Mutating a Minibinder Against RNA 2',3'-Cyclic Phosphodiesterase

The starting design is a helical minibinder of 79 residues that lies across several strands and loops of its target, RNA 2',3'-cyclic phosphodiesterase from Pseudomonadota. All structures and outcomes here are computed, with each effect judged by comparing predicted interfaces, and none is measured.

Target sequence: MTRQGAAPAPDRQRVFFALWPEARVADALHASARRIHARTGGRLMRRDSLHLTLAFLGEQTAERVGVLQNLAASVQGEVFELDLSRAGAWQRGRIVWGGPEVMPPALAALAERLADALRAQGFEVERRPFAAHVTLVRNGLQPPPHDIEPVVHWHVGDFALMRSNPGAEAARYEVIGRWPLSPPAVKALSEGETAG

Starting binder: QLPDELAGLSGELAQKFFQLLTEFPDDREAYIEARQYLKRAKAEAGDDAKKIVALFKKYMKKYAKEEDLDISDPLKYLD

Predicted structure:
């Protein structure tokens, strides 16, 4: 990535790995977030900030960000469908989220492989179990409904490394790396079924 | 089990940071950032408790402004 002549970046960059939604999915998530926010109150998340965090690394030096980019290239995962059908709240409504009713096995595997790769390179990784969620509202005043209606369907074909950059009023997120997931294996045809 | 960043702090200061860390408004991300900022403040201030607190507050307030978070209540533990 070529620098664009902007103001110098700070010595440390705040970074995290995420599933970052394409425009159609972001629009659907934001529409659901608006409906939920109408019930909960609080602060509605911006459309351009909606995401599912895989691993939060916090502030890292530019050298360590380079290590993250290199290790991500070796992390393997399969494409999957993610259906965001449930809403909930943590910390008495401080985090109002949307998430799947059932964790896709491919998502769980991706998060685990990424965590393992991070540990192998000496990064501190969250020790609590992976909790697949998209933050929709902060500081909700009332609980959300249990279900997201309509369900938000998200075909996940890649994962990204994000950097949180300062903005005029709030931080803005920039993709600083993106890695494709593999299609599911084609077992019958690829195994020579034509011989049969 | 206490975060490693509390090691070496006086008992009173360690307790204040422990309380802050357990009641911070954002779950995992703010917890990680707060621990990183405490580590940085300790590295810069050495054993100077007042400077540790001042640097930590400076870093946390900048983070909260960037992420549009309200951290005023957790920060009161450091008063």
């Amino acid at each position: 990535m070529t620098r664009q002549g902007a103001a110098p970046a700070p010595d440390r960059q705040r970074v995290f790995f995420a599933l970052w939604p394409e425009a159609r999915v972001a629009d659907a998530l934001h529409a659901s977030a608006r409906r939920i926010h109408a019930r909960t109150g609080g602060r509605l998340m911006r459309r351009d900030s909606l995401h599912l965090t895989l691993a939060f690394l916090g502030e890292q030096t530019a050298e360590r960000v380079g290590v993250l980019q290199n290790l991500a290239a070796s992390v393997q995962g399969e494409v999957f469908e993610l259906d965001l059908s449930r809403a909930g709240a943590w910390q008495r409504g401080r985090i109002v989220w949307g998430g799947p009713e059932v964790m896709p096995p491919a998502l769980a595997a991706l998060a685990e492989r990424l965590a393992d790769a991070l540990r192998a390179q000496g990064f501190e990784v969250e020790r609590r179990p992976f909790a697949a969620h998209v933050t929709l509202v902060r500081n909700g005043l009332q609980p959300p409904p249990h279900d997201i209606e309509p369900v938000v369907h998200w075909h996940v074909g890649d994962f990204a490394l994000m950097r949180s950059n300062p903005g005029a009023e709030a931080a803005r997120y920039e993709v600083i790396g993106r890695w494709p997931l593999s299609p599911p294996a084609v077992k019958a045809l690829s195994e020579g079924e034509t011989a049969g | 089990q206490l975060p490693d960043e509390l090691a070496g702090l006086s008992g009173e200061l360690a307790q204040k940071f422990f309380q802050l860390l357990t009641e911070f408004p954002d779950d995992r991300e703010a917890y990680i950032e707060a621990r990183q900022y405490l580590k940085r403040a300790k590295a810069e201030a050495g054993d100077d408790a007042k400077k540790i607190v001042a640097l930590f507050k400076k870093y946390m307030k900048k983070y909260a402004k960037e992420e549009d978070l309200d951290i005023s209540d957790p920060l009161k533990y450091l008063d």

The binder's second helix runs over the target's F56 to E59 stretch, presenting E29, I32, E33, Q36, Y37 and R40. From the third helix, Y63, E66 and E67 gather around target R14, and in the loop that follows, D68 and L69 meet target R43 and R138. Mutations always refer to the binder. Each mutant is built on the current lead, initially the starting design, and compared with it.

1. Combining Q36I, Y63D and L69N makes computed binding go down sharply. In the starting design, Q36 in the second helix hydrogen-bonds to the backbone of target L57 and E59, Y63 rests against target R14, and L69 leans on target R138. Isoleucine's side chain cannot form hydrogen bonds, and the other two mutations replace large, mostly nonpolar groups with small polar ones. The mutant has no reliably predicted placement, so the blame cannot be divided. All three are discarded.

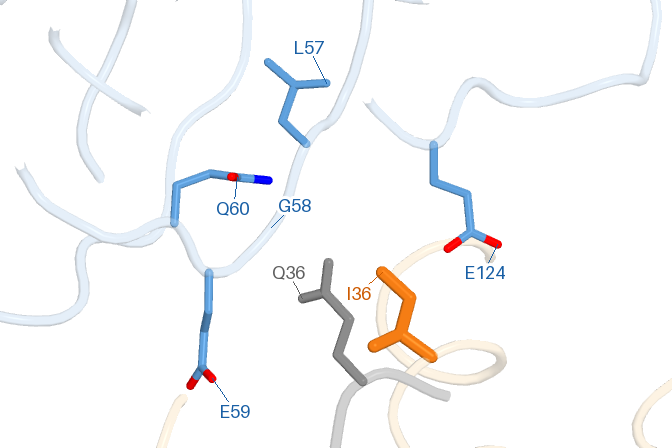
Q36I beside target L57, G58 and E59, with the old side chain in gray, the new one in orange and target residues in blue. Throughout, dashed lines are the polar contacts of just the one model drawn; the description keeps to bonds found in a majority of the models.

2. P25R, at the end of the first helix, scores above the starting design. The proline only grazes target Q91, whereas R25 makes a backbone hydrogen bond to target R128. This puts two positive charges close together, but the added bond, or the backbone freedom gained by removing proline, may outweigh the repulsion. The mutant becomes the current lead.

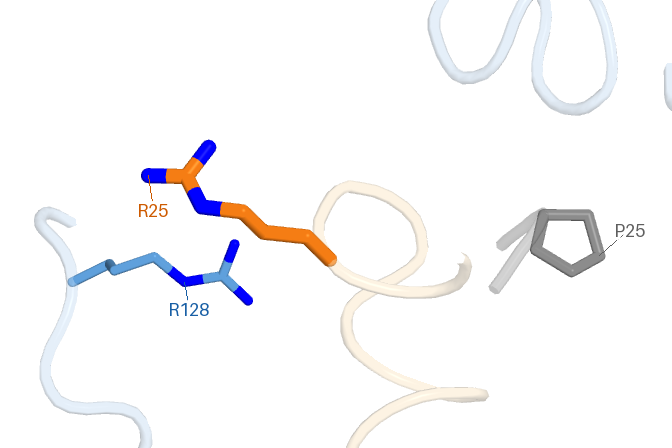
P25R near target R128, with the old binder laid onto the new pose.

3. E67F, in the third helix, is expected to hurt. The glutamate hydrogen-bonds to target Y173. Phenylalanine instead lies against target R14 and A171, with a backbone hydrogen bond to target R43. Elsewhere, binder E66 and P74 pick up contacts, while D26 loses target Q91 and Y37 loses target E59. An acid probably suits this polar, arginine-rich patch better than a bulky ring does, and E67 stays.

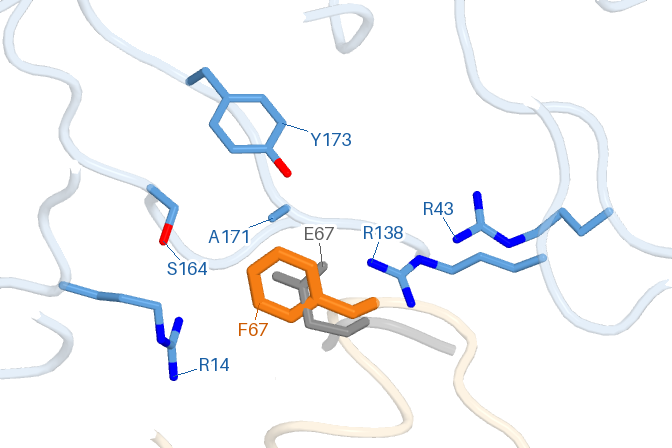
E67F among target R14, R43, A171 and Y173.

4. With E23A, in the first helix, computed binding is essentially unchanged. Both residues hydrogen-bond to target Q91 through their own backbone. That contact does not require a particular side chain, which may explain the tolerance. The current lead keeps E23.

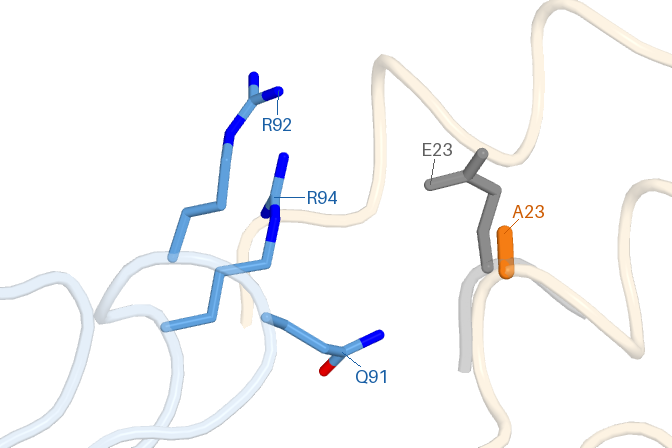
E23A near target Q91, R92 and R94.

5. Y37F scores about level with the current lead. From the second helix, the tyrosine hydrogen-bonds to target R14 and E59 and packs against the latter. Phenylalanine lacks the hydroxyl and only brushes both. Those bonds appear to add little on balance, perhaps because water can satisfy the same groups. The mutation is not kept.

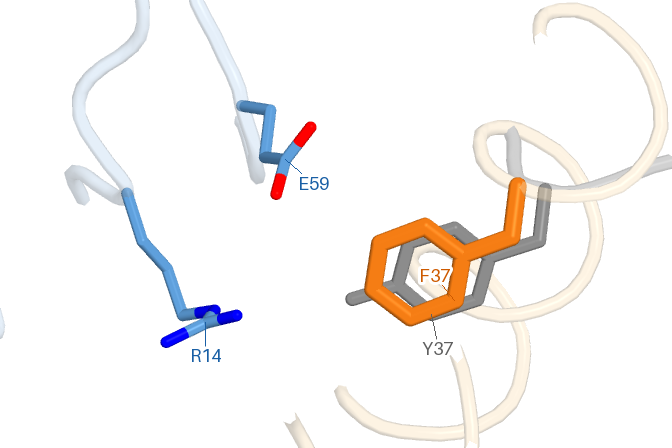
Y37F beside target R14 and E59.

6. The mutant carrying R40F, Y63A and P74K underperforms badly in silico. Beforehand, R40 in the second helix forms a salt bridge with target E59, Y63 sits against target R14, and P74 in the fourth helix has only glancing contact with target R94. The mutations remove a charge pair, strip away a ring and introduce a positive charge near an arginine. Any of these could matter, and the prediction offers no dependable complex to inspect. None is carried forward.

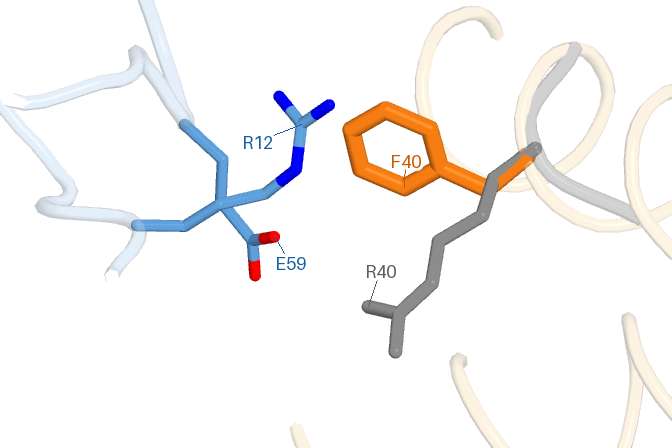
R40F near target R12 and E59, with the mutant laid onto the earlier design's pose.

7. D26Y, in the loop between the first two helices, outperforms the current lead in silico. Aspartate and tyrosine both pack against target W90 and Q91, so the partners alone do not explain the gain. A broad aromatic ring plausibly covers this surface better and is easier to shield from water than a carboxylate. Y26 joins the lead.

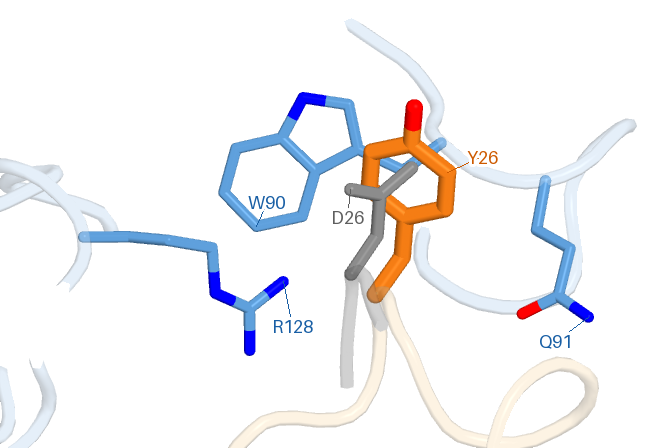
D26Y beside target W90 and Q91.

8. I32V is expected neither to help nor to hurt. Valine is one carbon shorter but still reaches target F56 from the second helix. Nearby, binder E29 gains a hydrogen bond to target H51 and E33 settles against target R14, with no net benefit. Either branched hydrophobic residue seems adequate, and I32 remains.

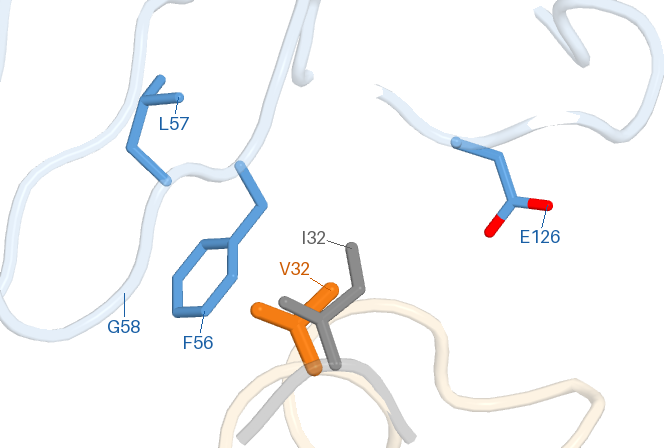
I32V next to target F56, L57 and G58.

9. Computed binding goes up with E33M, in the middle of the second helix. The glutamate forms a salt bridge with target R14, touches F56 and hydrogen-bonds to the backbone of E59, but it also sits near that residue's negative charge. Methionine packs against target R14, F56, G58 and E59, and binder Q36 gains contact with G58. A flexible, uncharged side chain probably fills this space while relieving the repulsion, enough to repay the lost salt bridge. This mutant is the new lead.

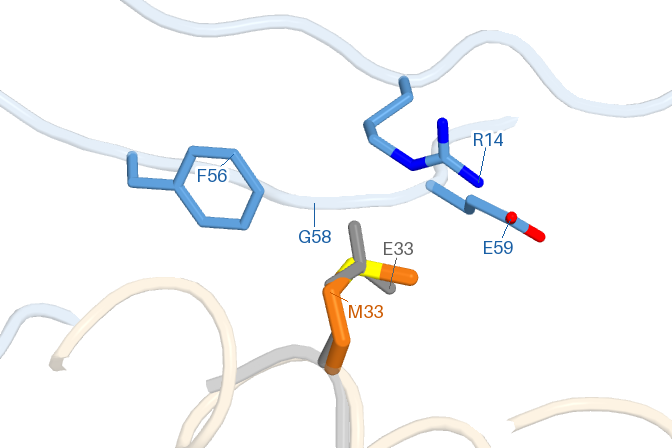
E33M among target R14, F56, G58 and E59.

10. Together, F24I, I71V and D73E are expected to help. They lie in the first helix, the loop after the third helix and the fourth helix, respectively, and none touches the target consistently before or after. The contacts shift elsewhere: binder R25 now packs against target R128, Y26 trades target W90 for R94 and I95, and E23 loses its backbone bond to target Q91. A small adjustment in the binder's own packing may be responsible, though no single mutation can be credited. All three are kept.

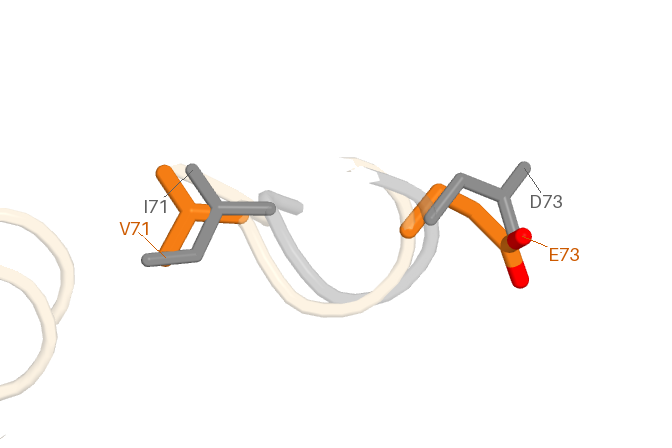
D73E and I71V, with no target residue close enough to be drawn.

11. R40S leaves computed binding about where it was. The arginine pairs with target E59 but also lies against the like-charged target R12, and serine makes no lasting contact with the target. Attraction and repulsion may roughly cancel here. Losing this salt bridge is therefore unlikely, by itself, to explain mutant 6. The lead retains R40.

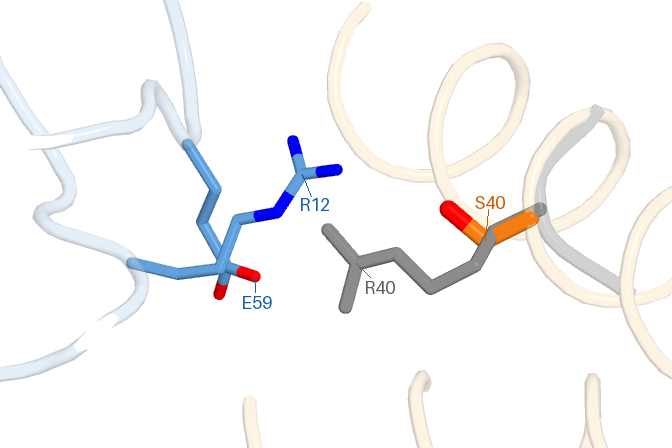
R40S near target R12 and E59.

12. On its own, Y63D scores below the current lead. Aspartate replaces the ring's packing on target R14 with a salt bridge to it. However, binder E66 loses its own salt bridge to R14, and E67 loses its hydrogen bond to target Y173, although both gain some packing. A third acid may simply compete with these neighbors. Mutants 1 and 6 also lack the ring, which is consistent with its mattering, though their other mutations cloud the comparison. Y63 is retained.

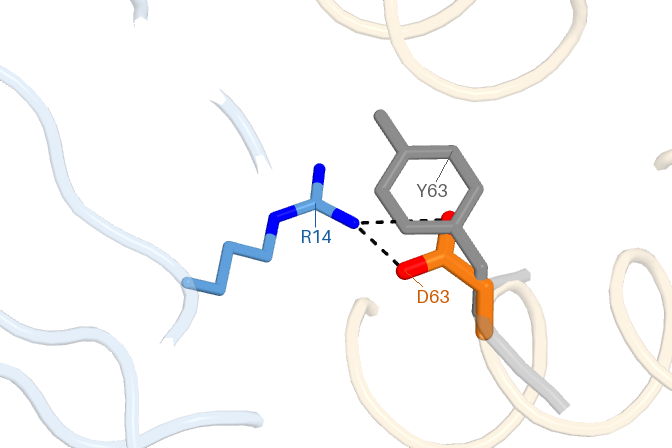
Y63D beside target R14.

13. E29M, early in the second helix, underperforms in silico. Glutamate hydrogen-bonds to target T53 and rests on F56. Methionine keeps F56 and reaches target R14 and F16, but gives up the hydrogen bond. Although binder R28 gains contact with F56, M33 loses it, D27 leaves target I95 and Y37 loses its bond to target R14. The substitution favored at position 33 thus seems, one turn away, to remove a polar anchor and unsettle its neighbors. It is rejected.

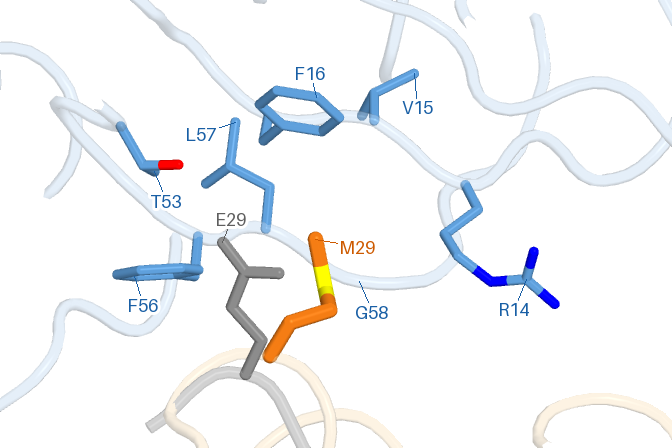
E29M among target R14, F16, T53 and F56.

14. Computed binding goes down with E66Y, in the third helix. The backbone-to-backbone hydrogen bond with target A171 survives, but the salt bridge to target R14 gives way to packing on target P166. Binder L69 also slips off target R138. The ring's new contact apparently does not repay these losses, so E66 stays.

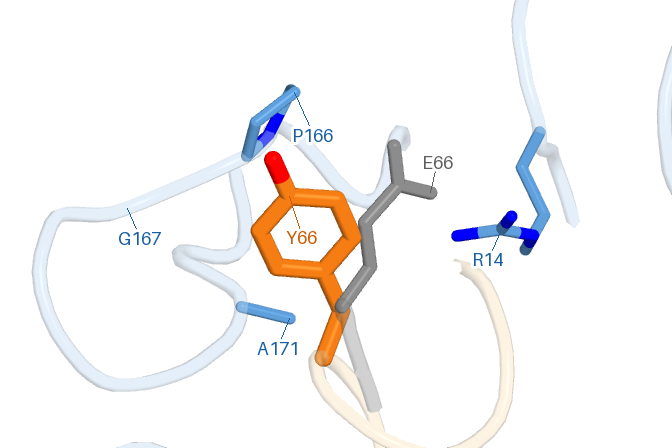
E66Y near target R14, P166 and A171.

15. E23D scores much the same as the current lead. In this lead, E23 forms a salt bridge with target R94, which the shorter aspartate scarcely reaches. As with alanine in mutant 4, the side chain here seems to matter little. The mutation is not adopted.

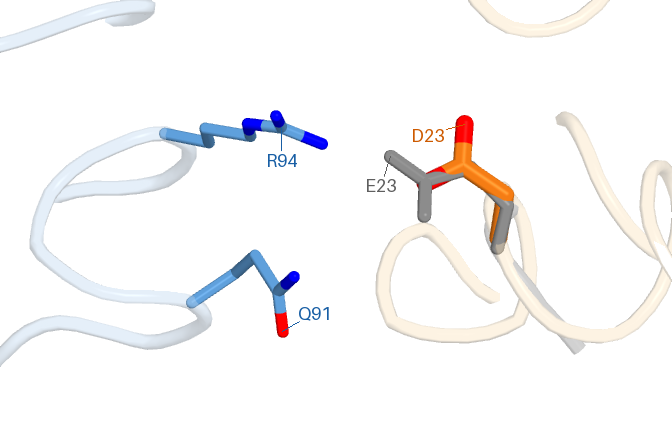
E23D near target Q91 and R94.

The best design overall is mutant 10, which carries F24I, P25R, D26Y, E33M, I71V and D73E. It scores far above the starting design, and its interface is predicted with confidence.

Final binder: QLPDELAGLSGELAQKFFQLLTEIRYDREAYIMARQYLKRAKAEAGDDAKKIVALFKKYMKKYAKEEDLDVSEPLKYLD

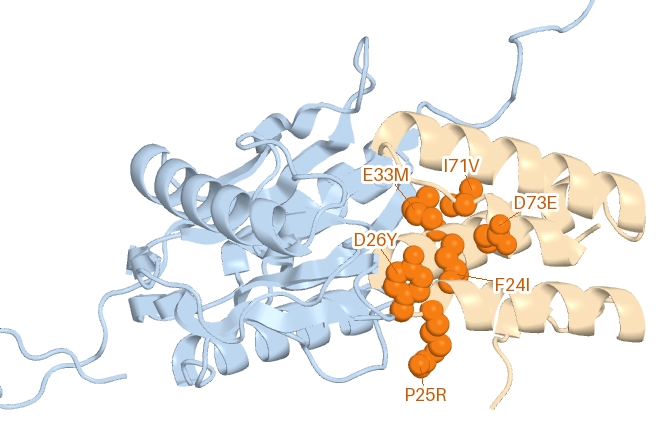
The final complex, with the target in pale blue, the binder in pale orange and the side chains that differ from the start as orange spheres.

For this target, the predictions favor a mixed interface, carried mainly by the binder's second and third helices. Along target F56 to E59, they favor methionine at binder position 33 and accept isoleucine or valine at 32, while 29 does better as a glutamate that can bond to target T53. Around target R14 and Y173, they favor tyrosine at 63 beside glutamates at 66 and 67. Near target Q91, R94, I95 and R128, they prefer tyrosine to aspartate at 26 and arginine to proline at 25. Q36 and L69 keep their contacts in the final design, but neither is tested alone. Positions 23, 37 and 40 tolerate the single mutations tried, despite their polar contacts.

The predictions argue against aromatic rings at 66 or 67, methionine at 29, an extra acid at 63, and acids at 26 or 33. A salt bridge is no guarantee of better computed binding: on this surface, its worth appears to depend on the charges around it and the packing it displaces.